The starting design is a 74-residue minibinder that lays two helices, joined by a short loop, across a largely helical face of a manganese catalase from the Terrabacteria group.

Target sequence: MYAKKLQEILGGQFGEISVAMQYLFQGWNARGDERYKDLIMDTGTEELGHVEMISTMIARLLDDAPVNEQEKAAEDPVIGAIMGGMNPHHAIVSGLGAMPENSTGVPWSGGYIVASGNLITDLRANLNAESQGRLQVARLYEMTDDRGVKEMLSLRGIRCIKTNGLLLSRN

Starting binder sequence: HRRRFDDDDDDDDDREERERKLREKMQKNLQRQYKRLLKLLEKKDVSIKDVAKFILSMFDGDIDVIEELLKLIQ

Backbone model:
Amino acid sequence: MYAKKLQEILGGQFGEISVAMQYLFQGWNARGDERYKDLIMDTGTEELGHVEMISTMIARLLDDAPVNEQEKAAEDPVIGAIMGGMNPHHAIVSGLGAMPENSTGVPWSGGYIVASGNLITDLRANLNAESQGRLQVARLYEMTDDRGVKEMLSLRGIRCIKTNGLLLSRN
Amino acid sequence: HRRRFDDDDDDDDDREERERKLREKMQKNLQRQYKRLLKLLEKKDVSIKDVAKFILSMFDGDIDVIEELLKLIQ
Repeated sequence: MYAKKLQEILGGQFGEISVAMQYLFQGWNARGDERYKDLIMDTGTEELGHVEMISTMIARLLDDAPVNEQEKAAEDPVIGAIMGGMNPHHAIVSGLGAMPENSTGVPWSGGYIVASGNLITDLRANLNAESQGRLQVARLYEMTDDRGVKEMLSLRGIRCIKTNGLLLSRN
Repeated sequence: HRRRFDDDDDDDDDREERERKLREKMQKNLQRQYKRLLKLLEKKDVSIKDVAKFILSMFDGDIDVIEELLKLIQ
């Protein structure tokens, strides 16, 4: 359930996929002053690391793994998914795993980003989007505090799960 | 007012230095965030509060980078 809530921060309008894609397309589309094109592209490439980190967290924080949900939802799978706040598409297609979509199963859209060719205008839009994303995470943090003790997330140590998907991970 | 050749040389050197510092900051931020993620993944039980704090640090780092990028480009 908590992994599904993290989907907004991955594939929602102001999530990390939008952040990375904004920089990359802004770099590709930039006109006039090419001195900063490489720097913007480098920034976008680093933001792909954030996409990897969030996707890894979602995949490893599956408290409603498809195997477990199949056993529990055998009595009423459609009603169980709807009443649990789960989008049926997310449960059926992804098995509640990491997807490029928001918390309700809406696919990430290129319509979320801007890449006008004017770097200053676009970077100001990026600052706004990052501020909105931060607010969403701060609200998630406040929800945890308001509800008292939250269900602990089940994680496996690095010895049990490979981390070769992380860009900078070496042991 | 400054002479033309002096302004050109000083501006280019300052710009390149600021760009180099920003790239170093981005790499340090990413490395720090990765190390924190590994520590979280080593814990048996991770609170949602710990996850939210980690993600907040990502966005704070992103905002810092954007502000420096705006200073460089304006």

The binder's first helix runs along target Leu39, Glu46, Met53 and Met57. Its second passes target Tyr141, Val137 and Arg134, skirts an acidic cluster of Glu16, Glu47 and Glu130, and ends near Leu123 and Tyr36. All structures and binding effects described here are computed, not measured. Each mutant carries swaps in the binder and is compared with the parent sequence, the best design up to that point.

Mutant p.Leu38Phe/p.Asp62Asn is predicted to be about equivalent to the parent sequence. Binder Asp62 lies close to the like charges of target Glu16, Glu47 and Glu130, whereas neutral Asn62 hydrogen-bonds to Glu47, His50 and Glu130. Phe38 gains a contact with target Ile161. These favorable-looking contacts do not explain the lack of improvement.

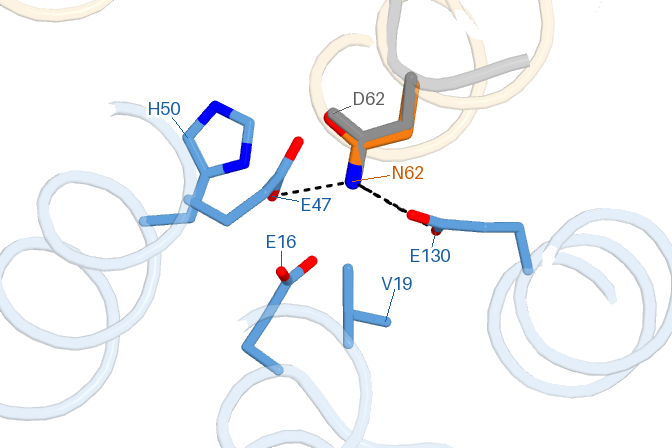
The p.Asp62Asn swap beside target Glu16, Glu47, His50 and Glu130, with the old side chain gray, the new one orange and target residues blue. The close-ups each come from a single predicted structure, whose polar contacts are dashed; a bond that most other predictions lack is treated as absent in the text.

In this binder, p.Asp60Gln/p.Leu69Asp reduces predicted binding. Binder Leu69 rests against target Leu39, Ile40 and Leu123, a patch that Asp69 only grazes. Gln60 replaces a salt bridge to target Arg134 with a hydrogen bond. Both a charge beside nonpolar residues and a lost ion pair could be costly.

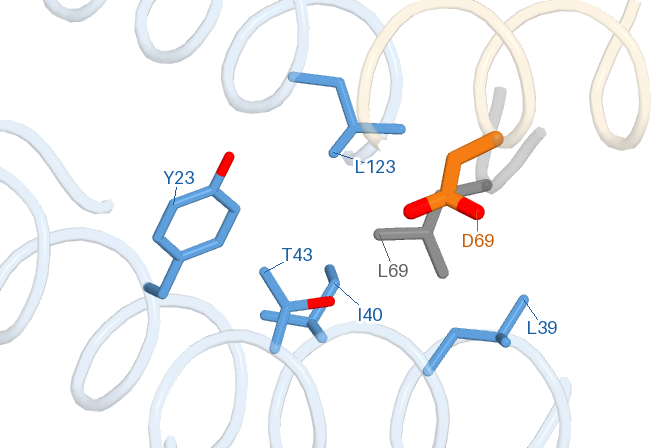
The p.Leu69Asp swap with target Leu39, Ile40 and Leu123.

The p.Glu42Thr/p.Asp45Asn change is roughly neutral for modelled binding. Binder Glu42 only brushes target Ile158, and Thr42 has no lasting contact. Neither Asp45 nor Asn45 engages the target, so there is probably little to lose here.

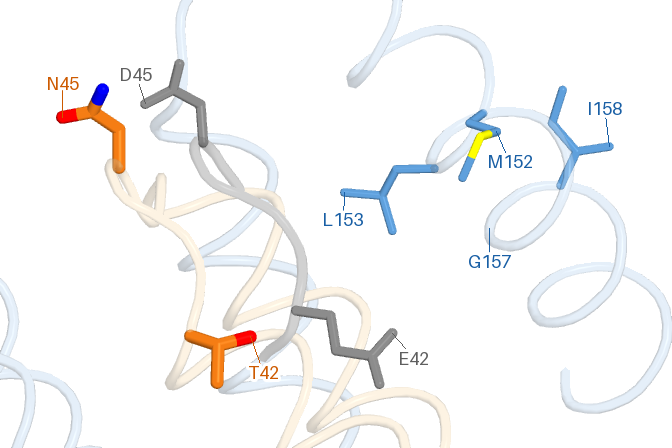
The p.Glu42Thr/p.Asp45Asn swaps with target Met152, Leu153, Gly157 and Ile158.

If the binder is edited by p.Leu30Ser/p.Glu42Arg, it is expected to bind about as strongly. Binder Leu30 packs against target Met53 and Leu168, while the small, polar Ser30 hydrogen-bonds to Glu46 instead, perhaps compensating for the lost packing. Arg42 makes no stable contact.

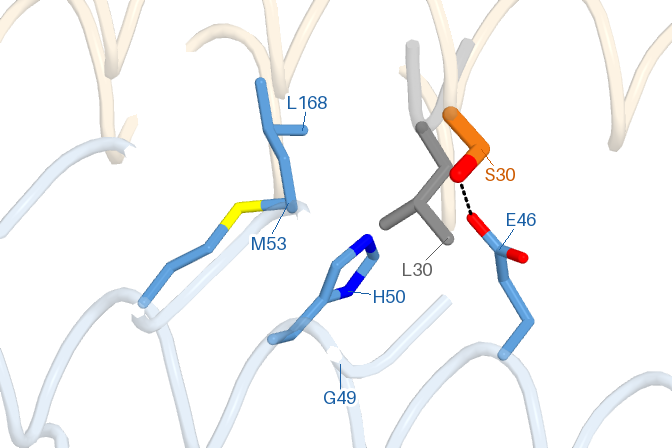
The p.Leu30Ser swap with target Glu46, Met53 and Leu168.

The binder with p.Val46Met/p.Ile55Val roughly matches the parent sequence in predicted binding. In the binder's loop, Met46 reaches target Met57, Arg60 and Leu61, where Val46 meets Leu155. Shortening binder Ile55 gives up target Ile9, Ile54 and Met57 but keeps Val137. The effects may cancel, or both may be small.

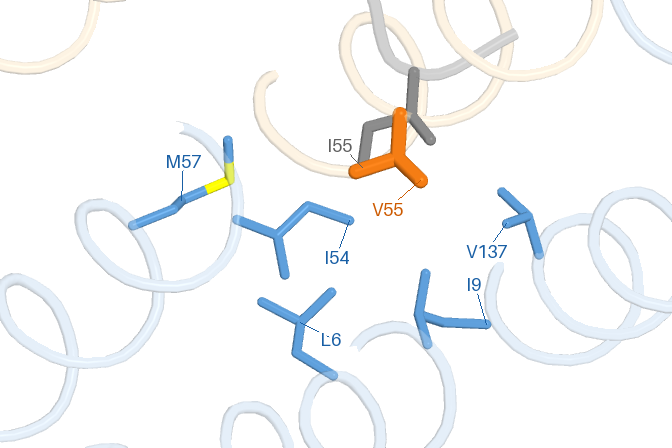
The p.Ile55Val swap with target Ile9, Ile54, Met57 and Val137.

Mutant p.Leu30Phe/p.Leu37Tyr is predicted to be better than the parent sequence. Binder Phe30 leaves target Leu168 and lies across Glu46, Gly49, His50 and Met53, where glycine's lack of a side chain plausibly makes room for a ring. Tyr37 keeps the leucine's contacts with target Met53 and Met57 and adds packing and a hydrogen bond at Thr56. Broader coverage of this target helix may explain the gain, though neither swap is tested alone. Both are carried forward in the new parent sequence.

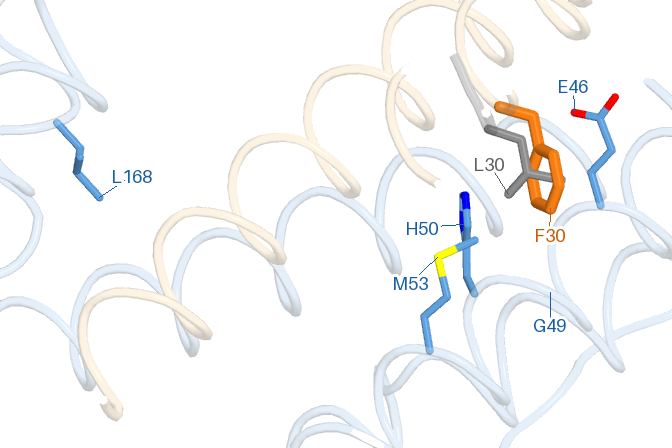
The p.Leu30Phe swap with target Glu46, Gly49, His50 and Met53.

In this binder, p.Phe30Met/p.Leu72Ile does not appreciably alter predicted binding. Binder Met30 retains target Glu46 and Met53 but not Gly49 or His50, suggesting that the ring is dispensable. Ile72 loses the leucine's packing against target Tyr36 while preserving the backbone hydrogen bond to it.

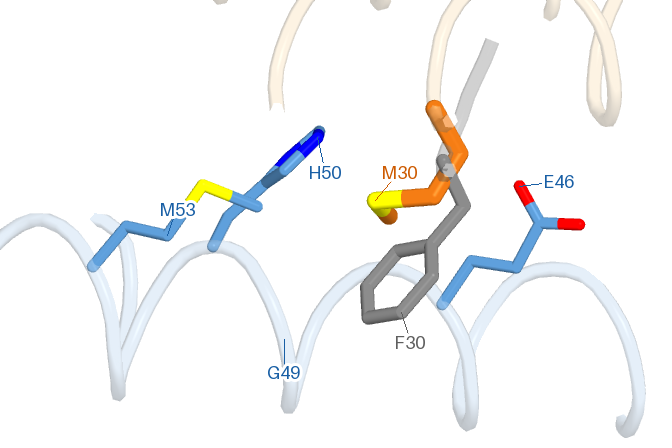
The p.Phe30Met swap with target Glu46, Gly49, His50 and Met53.

The p.Glu16Met/p.Leu72Phe change is essentially neutral for computed binding. Binder Phe72 extends the packing from target Tyr36 to Leu39 but lacks the backbone hydrogen bond of Leu72, possibly an even trade. Binder Glu16 has only a marginal contact with target Arg35, and Met16 has none that persists.

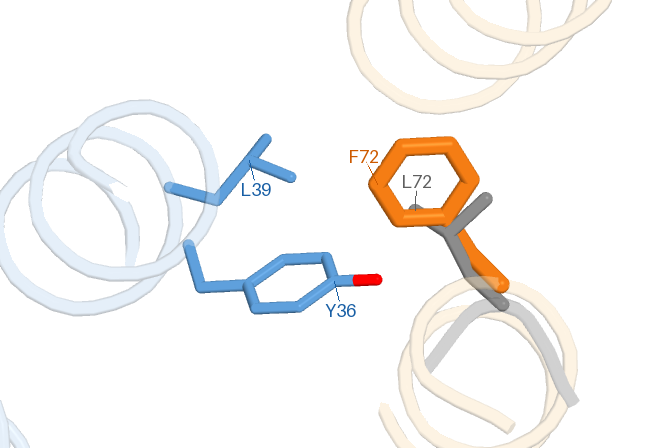
The p.Leu72Phe swap with target Tyr36 and Leu39.

Edited by p.Tyr37Trp/p.Leu72Glu, the binder is expected to bind less strongly. Its Trp37 still covers target Met53, Thr56 and Met57 and reaches Glu52, but makes no hydrogen bond to Thr56. Glu72 keeps the backbone bond to target Tyr36 without packing against it. Because Ile72 also loses that packing in a tolerated mutant, the likelier causes are the new charge or the bulk of tryptophan.

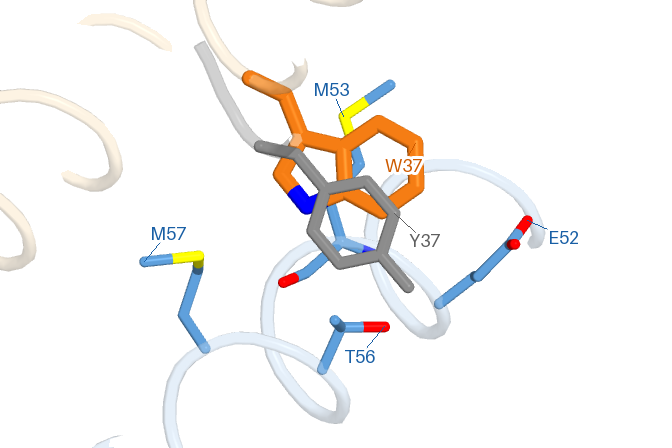
The p.Tyr37Trp swap with target Glu52, Met53, Thr56 and Met57.

The binder with p.Tyr34Lys/p.Val46Tyr is modelled as on a par with the parent sequence. Binder Lys34 settles against target Met53, which Tyr34 scarcely reaches. Tyr46 trades the valine's contact with target Arg60 for Met57 and Leu61, and hydrogen-bonds to the Met57 backbone. Binder Leu40 and Leu41 meanwhile lose Met57, so contacts seem to be redistributed more than added.

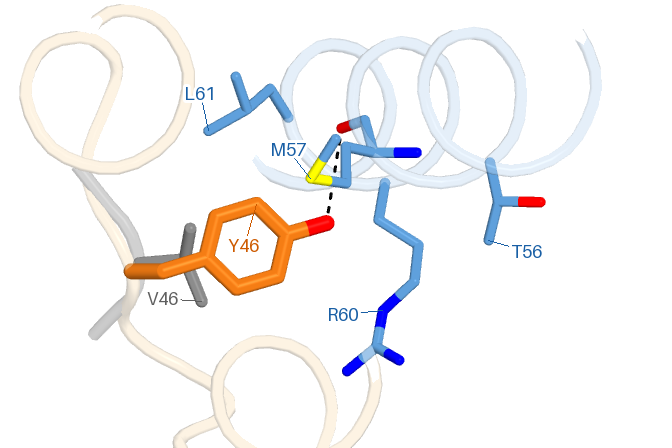
The p.Val46Tyr swap with target Met57, Arg60 and Leu61, the old binder overlaid on the new pose.

Mutant p.Lys49Trp/p.Leu72Ile is predicted to be comparable to the parent sequence. Binder Trp49 packs against target Tyr141 and Thr144, keeping the lysine's tyrosine contact but forfeiting its salt bridge to Asp145. Added surface may offset the missing ion pair. Ile72 has only a glancing contact with target Tyr36.

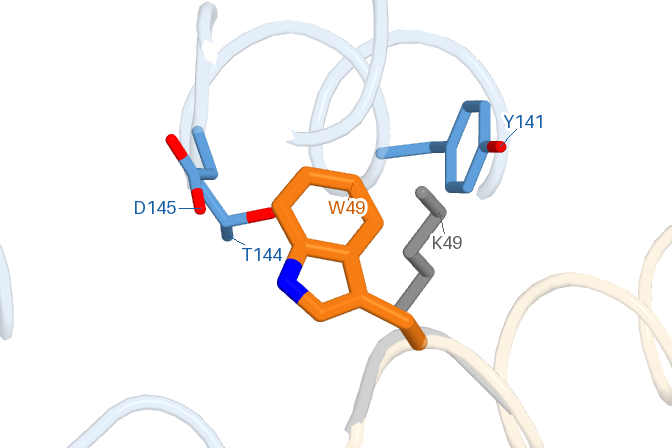
The p.Lys49Trp swap with target Tyr141, Thr144 and Asp145.

In this binder, p.Lys53Glu/p.Met58Val boosts predicted binding. Binder Glu53 packs against target Tyr141 as the lysine does and adds a hydrogen bond, a carboxylate being a good partner for a tyrosine hydroxyl. Val58 keeps target His50 but gives up the methionine's contacts with Met53 and Ile54. The new bond or a better fit of the compact valine could be responsible. Binder Tyr37 loses its hydrogen bond to target Thr56, which therefore appears nonessential. Both swaps join the parent sequence.

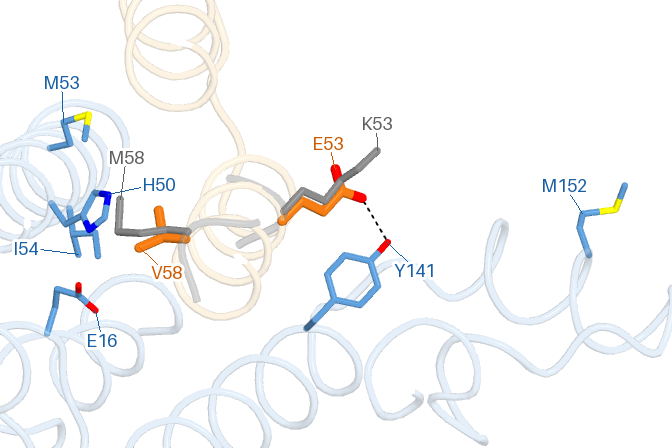
The p.Lys53Glu/p.Met58Val swaps with target His50, Met53, Ile54 and Tyr141.

The p.Glu16Lys/p.Leu69Ile change is close to neutral for modelled binding. Binder Lys16 loses the salt bridge that Glu16 forms with target Arg35 in this parent. Ile69 keeps target Leu39 and Ile40 while losing Tyr23 and Leu123. Taken with the Asp69 mutant, this suggests that nonpolar character matters more here than exact shape.

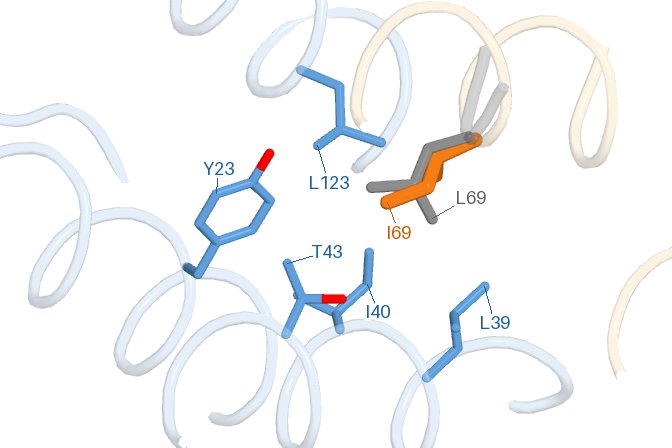
The p.Leu69Ile swap with target Tyr23, Leu39, Ile40 and Leu123.

If the binder is edited by p.Ile55Ala/p.Asp64Ser, it is expected to bind with much the same strength. Binder Ala55 lets go of target Ile9 and Ile54 but retains Val137, and neither Asp64 nor Ser64 makes a steady contact. As with valine, position 55 appears to tolerate shortening despite its hydrophobic surroundings.

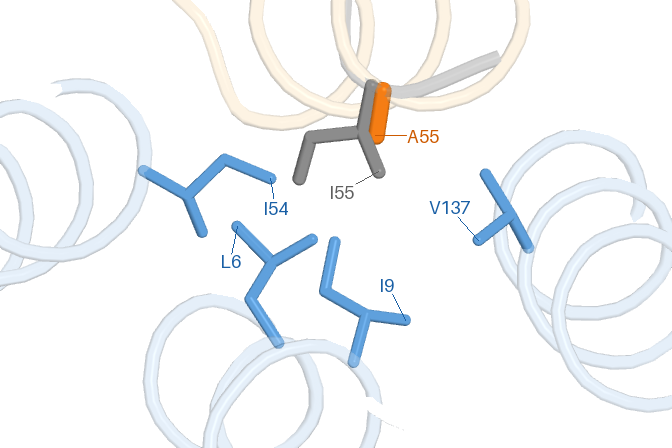
The p.Ile55Ala swap with target Ile9, Ile54 and Val137.

The binder with p.Arg23Val/p.Val58Lys underperforms the parent sequence in predicted binding. Binder Lys58 keeps the valine's contact with target His50 and forms salt bridges to Glu16, Glu47 and Glu130. Val23 loses the arginine's salt bridge to target Asp42 and most of its contact with Leu39. That loss, or the cost of stripping water from the lysine and its partners, may outweigh the new ion pairs.

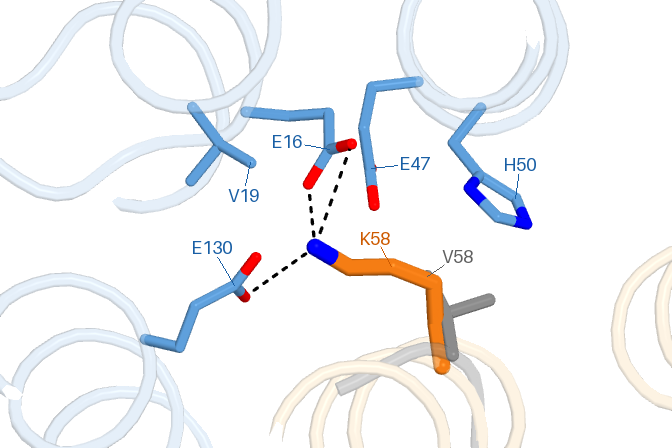
The p.Val58Lys swap with target Glu16, Glu47, His50 and Glu130.

Mutant p.Arg15Met/p.Ile63Leu is predicted to be about equal to the parent sequence. Binder Met15 sheds both the arginine's hydrogen bond to target Tyr36 and its like-charge proximity to Arg35, effects that may balance. Leu63 packs against target Glu130 and Arg134 just as Ile63 does.

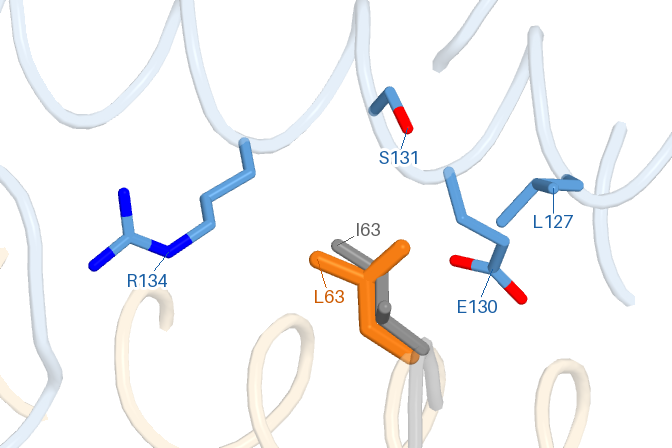
The p.Ile63Leu swap with target Leu127, Glu130 and Arg134.

The best design overall carries p.Leu30Phe/p.Leu37Tyr/p.Lys53Glu/p.Met58Val. It is predicted to bind better than the starting design, with a confidently modelled interface.

Final binder sequence: HRRRFDDDDDDDDDREERERKLREKMQKNFQRQYKRYLKLLEKKDVSIKDVAEFILSVFDGDIDVIEELLKLIQ

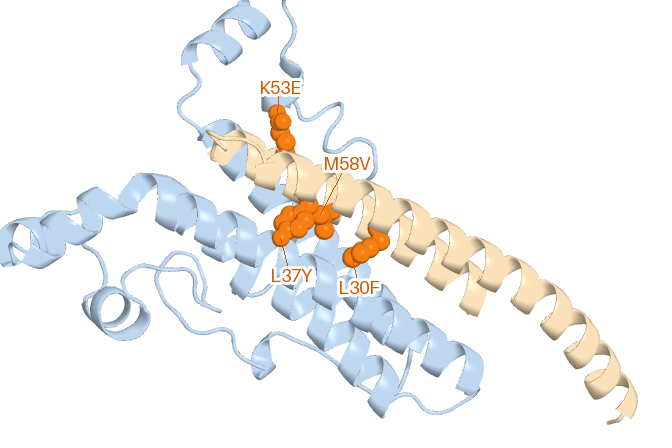
The final complex, with the target pale blue, the binder pale orange and side chains that differ from the start shown as orange spheres.

The predictions favor a mainly hydrophobic interface with a few polar anchors, though paired swaps leave individual contributions uncertain. On the binder's first helix, they favor Phe or Met at position 30 together with Tyr37, covering the target from Glu46 to Met57. On the second, they favor Glu53 against target Tyr141 together with compact Val58 at His50, and Leu or Ile at binder positions 63 and 69. Binder Ile48, Val51, Leu56, Phe59, Ile66, Leu70 and Ile73 supply much of the remaining packing but are never varied. Binder position 55 accepts smaller nonpolar residues, and positions 46 and 72 accept several bulky ones.

The predictions argue against an acidic residue at binder position 69, against Trp37 combined with Glu72, and against Lys58 combined with Val23. The salt bridges from binder Arg23 to target Asp42 and from binder Asp60 to target Arg134 seem worth keeping, since mutants lacking either fare worse. Neither mutant that offers a new partner to the target's acidic cluster brings a predicted gain.